Q: The target is the SET domain of the mouse histone-lysine N-methyltransferase SMYD3: LKVEKFTTANRGNGLRAVAPLRPGELLFRSDPLAYTVCKGSRGVVCDRCLLGKEKLMRCSQCRIAKYCSAKCQKKAWPDHRRECSCLKSCKPRYPPDSVRLLGRVIVKLMDEKPSESEKLYSFYDLESNISKLTEDKKEGLRQLAMTFQHFMREEIQDASQLPPSFDLFEAFAKVICNSFTICNAEMQEVGVGLYPSMSLLNHSCDPNCSIVFNGPHLLLRAVREIEAGEELTICYL

The starting minibinder is: MKRIEELIEQIRKVAKYYERMLEYYEKFAKDSDDETKKVFEQVLKKYLRKLKKLIKELLQELQ

Predicted structure:
């Protein structure tokens, strides 16, 4: 492993190089904990692989989720099955991307299988930054939580159907604070996802790393020489 | 006025980073393997798109 988590008292958590790194070098790769197509690309790209195709097949049950192939549809079913009826019942409305994303996160967390996306940092560990939020932003999170409860009401009726001690307000704060925009090769936005281990990356306006996506698969690469022990940064802009 | 100053500062920072990456591309990535070359080309595209967006926002504020 070429990277490691580190913590300082005054800056919190980060990711640093274990050894010297060269420009272009692959440092880390991760599938998302959960992801979804973004609203602007819905119906334009495959819900699973996020690649564009002229003709997409649709889920026969909800008619919302669309796929480039039967293979992608079949492989997406574990992620889609619990939202499928909720999407159908929500028509003609469609949930905000963060609401759909959190539903997929909850399904993954209830599955209780380890995720490689959490190898260095888990969803539980993610910063929520609630104490730093304006009241307007806090009200937005409350509205998202209410929207989520309505959207998922057929699948989640009480706390026993959520992870232990799960707080929707805090969960949405984590989602908003730590979501990654998934871009295609043309740097167009196609999705949104959570990559908890990659949330350790702090911002710099002069970063030494960059994130590149291959569909929903995240690749972290060095964009200059990096010394052992040096903090790894990306540009959040 | 404050928003315009913020946009100008953001544009300066993004342009500086784009220029640095272009230098690295010309010196290093241009002669590298295809995968490495594509990584730097994607980084250049990313910051050029960000720069174009910031310039558009600045022009809107100046109207």
């Amino acid at each position: 492993l070429k990277v490691e988590k580190f913590t300082t008292a005054n800056r919190g958590n980060g990711l640093r190089a274990v050894a010297p790194l060269r420009p272009g070098e692959l440092l880390f790769r991760s599938d998302p904990l959960a992801y979804t197509v973004c609203k602007g690309s819905r119906g334009v790209v495959c819900d699973r692989c996020l690649l564009g195709k002229e003709k997409l097949m649709r889920c026969s049950q909800c008619r919302i989720a669309k796929y480039c192939s039967a293979k992608c549809q079949k492989k997406a079913w574990p992620d889609h099955r619990r939202e499928c009826s909720c999407l159908k019942s929500c028509k003609p409305r469609y949930p905000p991307d963060s609401v759909r994303l959190l539903g997929r996160v909850i399904v993954k967390l209830m599955d209780e299988k380890p995720s490689e996306s959490e190898k260095l940092y888990s969803f539980y560990d993610l910063e929520s930054n609630i104490s730093k939020l304006t009241e307007d932003k806090k009200e937005g999170l409350r509205q998202l939580a209410m929207t989520f409860q309505h959207f998922m009401r057929e699948e989640i009726q009480d706390a026993s159907q959520l992870p232990p001690s799960f707080d929707l307000f805090e969960a949405f704060a984590k989602v908003i604070c730590n979501s990654f925009t998934i871009c295609n090769a043309e740097m167009q936005e196609v999705g949104v996802g959570l990559y908890p281990s990659m949330s350790l990356l702090n911002h710099s306006c002069d970063p030494n790393c960059s994130i590149v996506f291959n569909g929903p698969h995240l690749l972290l690469r060095a964009v200059r020489e990096i010394e052992a022990g040096e903090e790894l940064t990306i540009c959040y802009l | 006025m404050k928003r315009i100053e913020e946009l100008i500062e953001q544009i300066r920072k993004v342009a500086k980073y784009y220029e640095r990456m272009l230098e690295y591309y010309e010196k290093f990535a241009k002669d590298s393997d295809d995968e490495t070359k594509k990584v730097f080309e994607q980084v250049l595209k990313k910051y050029l798109r960000k720069l174009k967006k910031l310039i558009k926002e600045l022009l809107q504020e100046l109207q």

A: All structures and effects discussed here are computed predictions, not measurements.

Q: What does K46->R do in the binder's second helix?

A: The starting design has no reliable placement on the target, so K46 has no assignable partners. Predicted affinity is essentially unchanged. The placement stays uncertain, and the start remains the running best.

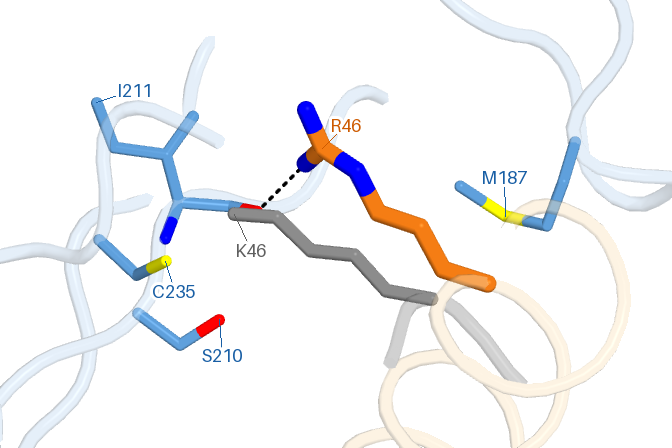
Binder change K46->R, with the old side chain gray, the new one orange, and target residues M187, S210, I211 and C235 blue. The close-ups each come from a single predicted structure, whose polar contacts are dashed; a bond that most other predictions lack is treated as absent in the text.

Q: And V43->I, in the same helix?

A: V43 likewise has no clear contacts. This design performs about like the start in silico. A slightly larger hydrophobic side chain does not settle the binder, and valine stays.

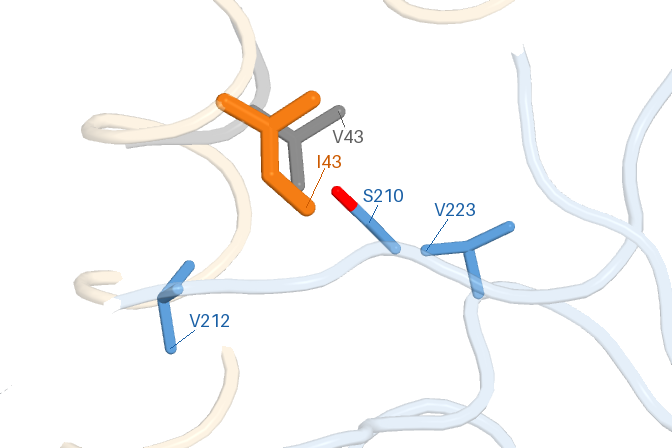
Binder change V43->I with target S210, V212 and V223.

Q: What about K45->I?

A: What binder K45 touches is also uncertain. Predicted affinity decreases, so the change is dropped. There is no dependable structure to explain why.

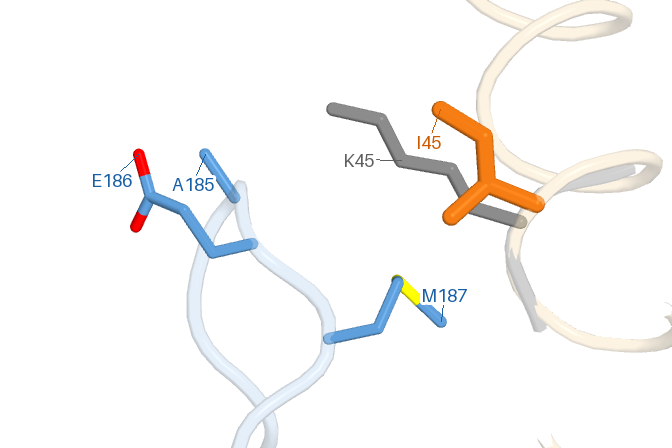
Binder change K45->I with target A185, E186 and M187.

Q: How does K45->H compare?

A: Replacing that same lysine with histidine leaves predicted affinity level with the start. The binder is still unsettled, and lysine stays.

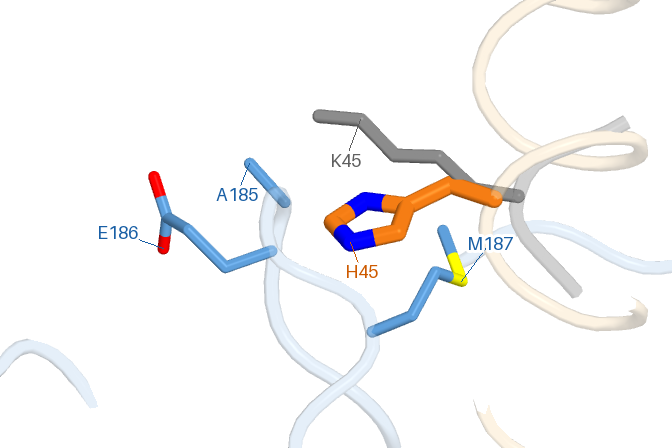
Binder change K45->H with target A185, E186 and M187.

Q: What happens with R20->Y, Y47->W and R49->H together?

A: Binder R20 is in the first helix, and Y47 and R49 are in the second, all without defined partners. The design ties with the start in silico and finds no clear binding mode. None of the changes is kept.

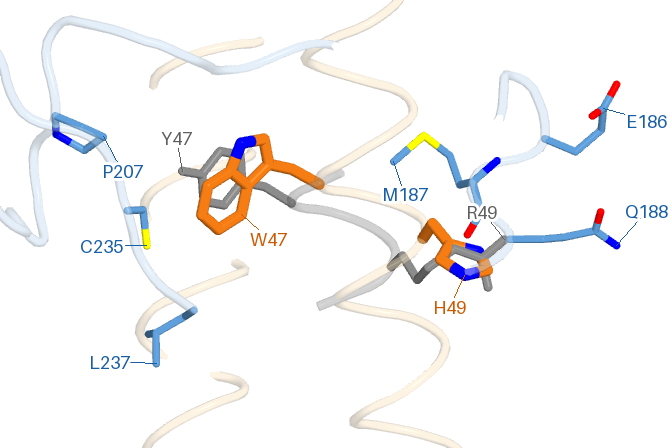
Binder changes Y47->W and R49->H with target E186, M187, Q188, P207, C235 and L237.

Q: What does F40->Y do?

A: Binder F40, in the second helix, has no assignable contacts. The design outperforms the start in silico and becomes the running best. The binder now has a defined placement, with Y40 resting against target V223 and hydrogen bonding to its backbone. The added hydroxyl may help fix that orientation.

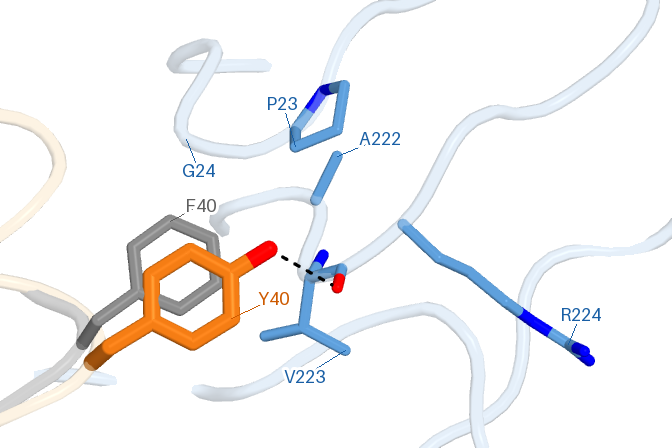
Binder change F40->Y with target P23, G24, A222, V223 and R224.

Q: And Y24->R with K46->R and K50->M?

A: In the binder's first helix, Y24 hydrogen bonds to target D206 and lies against target R224. In its second, K46 and K50 contact target M187 and L237, respectively. Predicted affinity decreases, and the placement becomes uncertain again. No single change can be blamed, and all are discarded.

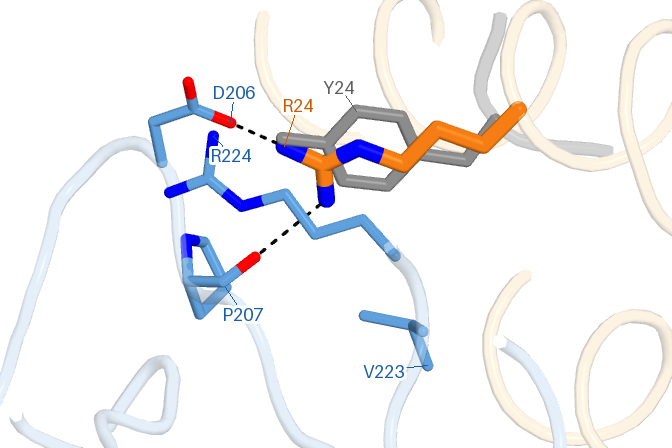
Binder change Y24->R with target D206, P207, V223 and R224.

Q: What about E35->I, Q42->H and K46->S?

A: Along the binder's second helix, E35 forms a salt bridge with target R221, Q42 grazes target M187 and V212, and K46 also meets that methionine. Predicted affinity holds steady, so the running best stands.

Binder I35 only brushes target G24 and R221, while H42 sits more fully against target M187 and V212, and S46 keeps the methionine contact. Binder Y24 gains contacts with target P23 and the E225 backbone, but binder F28 loses target P23, and binder K45 loses target E186 and M187. Gains and losses may cancel.

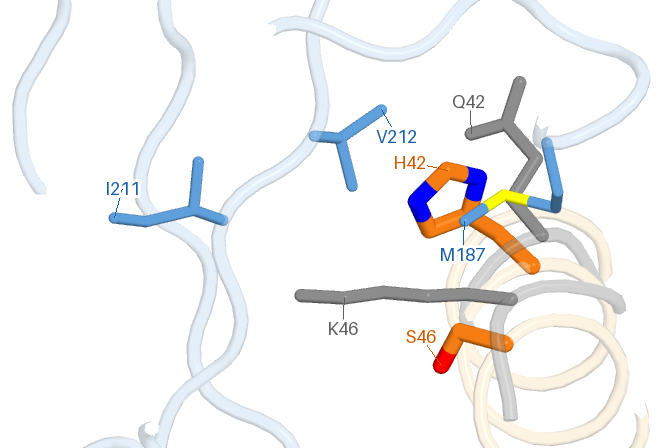
Binder changes Q42->H and K46->S with target M187, I211 and V212.

Q: What does K46->R do alone, now that the binder has Y40?

A: The lysine lies against target M187. Swapping it makes no appreciable difference in silico, so lysine stays. Arginine keeps the contact, and binder F28 gains one with target E225. Either long side chain apparently offers the methionine a similar surface.

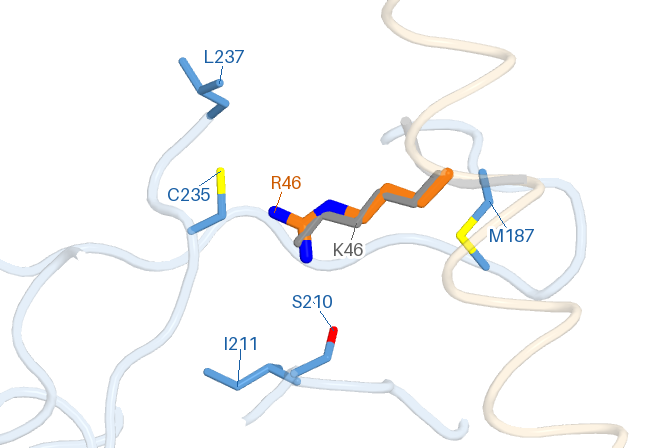
Binder change K46->R with target M187, S210, I211, C235 and L237.

Q: And F28->Q, in the first helix?

A: Binder F28 rests on target P23 and R224. The design roughly matches the running best in silico and is not kept. Glutamine only skims target P23, and binder M21 loses target V223. However, binder T36 now touches target P23 and hydrogen bonds to its backbone, and binder V39 meets target G24, which may compensate.

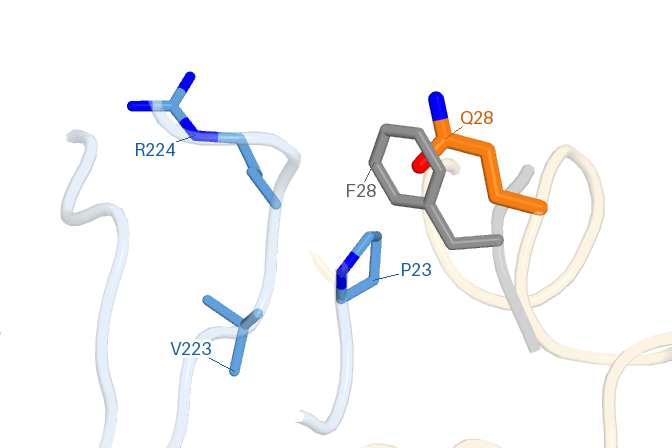
Binder change F28->Q with target P23, V223 and R224.

Q: What comes of pairing Y24->R with F28->Y?

A: Binder Y24 hydrogen bonds to target D206, binder F28 touches target P23, and both contact target R224. Predicted affinity increases, and both changes enter the running best.

Binder R24 forms a salt bridge with target D206 and a hydrogen bond to the target's P207 backbone, although it lies against the target's similarly charged R224. Binder Y28 keeps target P23, and binder R20 gains a hydrogen bond to the target's C205 backbone. The new polar contacts plausibly outweigh the repulsion, but neither change is isolated. Since Y24->R also appears in a design that underperforms in silico, its accompanying changes seem to matter.

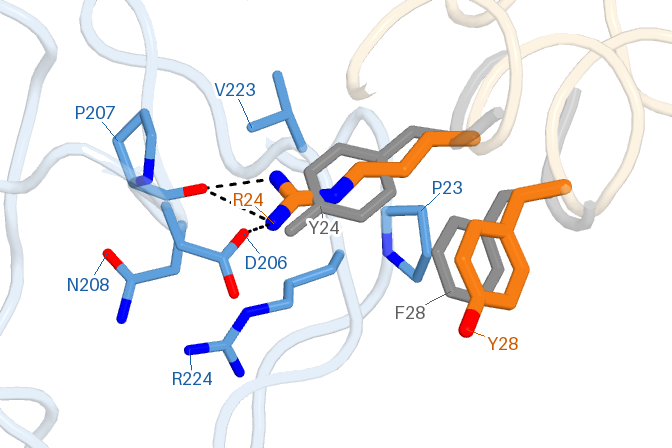
Binder changes Y24->R and F28->Y with target P23, D206, P207, V223 and R224.

Q: How about R20->L, L22->A and Q60->E?

A: Binder R20 lies against target D206, forms a salt bridge with it, and hydrogen bonds to the target's C205 backbone. Binder L22 and Q60, in the first and second helices, make no lasting target contact. This design outperforms the running best in silico and replaces it.

Binder L20 still touches target D206 without the polar bonds, binder A22 and E60 have no steady partners, and binder K50 loses its hydrogen bond to the target's L237 backbone. These contacts do not explain the gain.

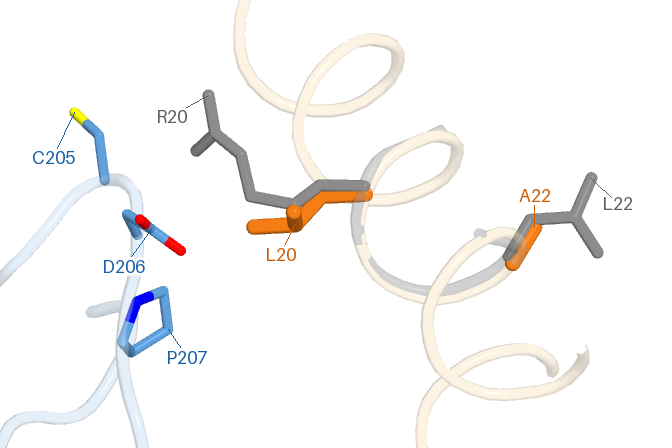
Binder changes R20->L and L22->A with target C205, D206 and P207.

Q: What does Q42->W do?

A: Binder Q42 now contacts only target M187. With tryptophan, predicted affinity increases, giving a new running best. W42 spreads across target C183, N184, M187, V212 and F213 and hydrogen bonds to the target's I211 backbone. Its broad ring probably suits this largely hydrophobic patch, while the ring NH supplies a hydrogen bond donor.

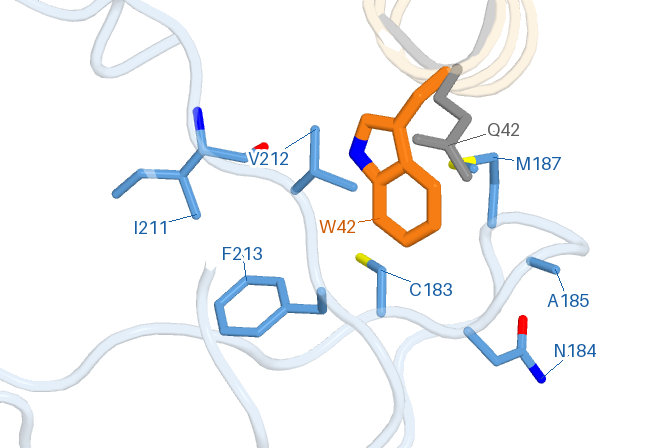
Binder change Q42->W with target C183, N184, M187, I211, V212 and F213.

Q: And W42->E?

A: The tryptophan covers that patch and bonds to the target's I211 backbone. Predicted affinity decreases sharply, so W42 stays. Glutamate reaches only target M187, and binder R49 loses its hydrogen bond to that residue's backbone. New contacts from binder K13, E35 and Y40 to target L237, R221 and P23, respectively, do not compensate. A smaller, charged side chain likely leaves the patch uncovered and is costly to bury.

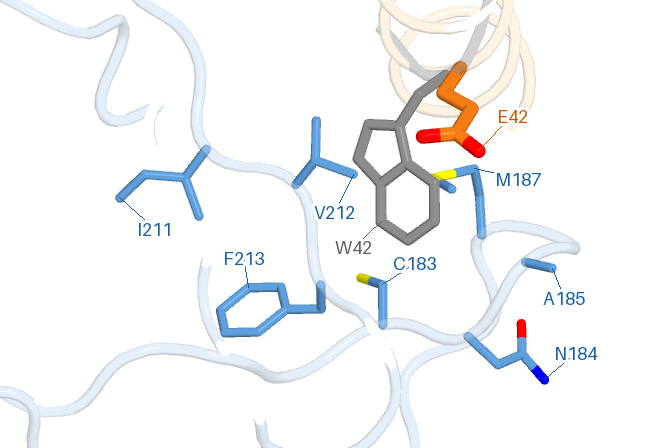
Binder change W42->E with target C183, N184, M187, I211, V212 and F213.

Q: What about V14->W with V39->E?

A: Binder V14, in the first helix, just reaches target L237, while binder V39, in the second, rests against target R221. The design underperforms by a wide margin in silico and is dropped. It has no reliable placement. Added bulk at binder position 14 or a buried charge at 39 could be responsible, but the two cannot be separated.

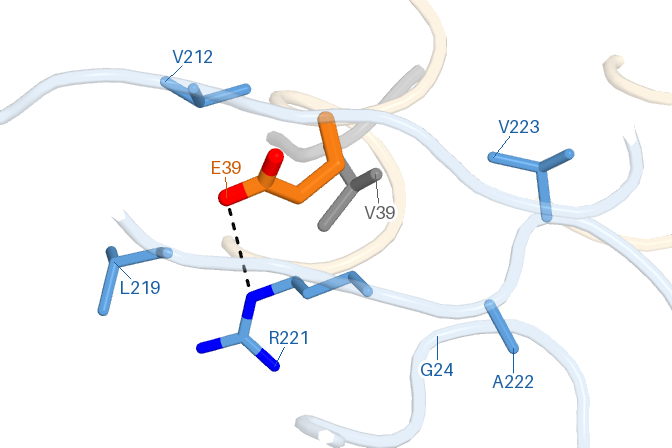
Binder change V39->E with target G24, V212, L219, R221 and V223.

Q: What happens with Y40->F?

A: Binder Y40 touches target V223 and hydrogen bonds to its backbone. Predicted affinity increases slightly, and the change is kept. The restored phenylalanine gives up that bond and contacts target P23 and V223. The hydroxyl may help an unsettled binder yet become dispensable once other contacts hold it in place.

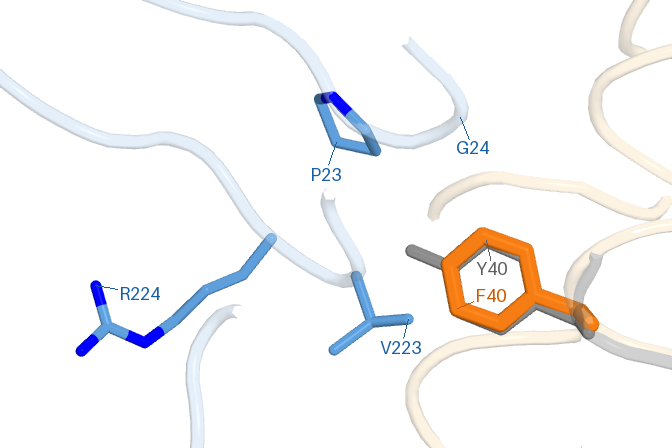
Binder change Y40->F with target P23, G24, V223 and R224.

Q: Which design is best overall?

A: This last one, which far outperforms the start in silico and has a confidently predicted interface. It carries R20->L, L22->A, Y24->R, F28->Y, Q42->W and Q60->E: MKRIEELIEQIRKVAKYYELMAERYEKYAKDSDDETKKVFEWVLKKYLRKLKKLIKELLEELQ

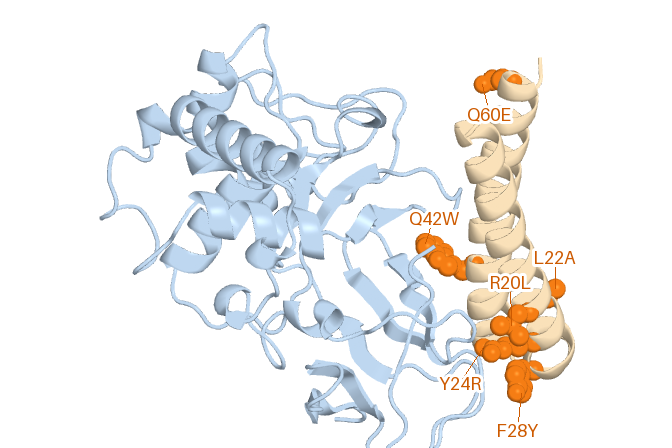
The final complex, with the target pale blue, the binder pale orange, and side chains that differ from the start as orange spheres.

Q: What does this target want from a binder?

A: The predictions most clearly favor tryptophan at binder position 42, covering the target's patch around M187, V212 and F213. They also favor binder R24 and Y28 as a pair, placing a positive charge at target D206 and a ring at target P23. An aromatic at binder position 40 suits target V223, with phenylalanine slightly ahead in the final setting.

Other modelled contacts are less well tested. Binder E35 pairs with target R221, which binder V39 also touches. Binder Y17 meets target P207 and C235, and binder Y47 and K50 hydrogen bond to the target backbone around L237. The binder's long K45, K46 and R49 side chains lie against target M187.

The predictions argue against glutamate at binder position 42, against combining V14->W with V39->E, and against making Y24->R, K46->R and K50->M together.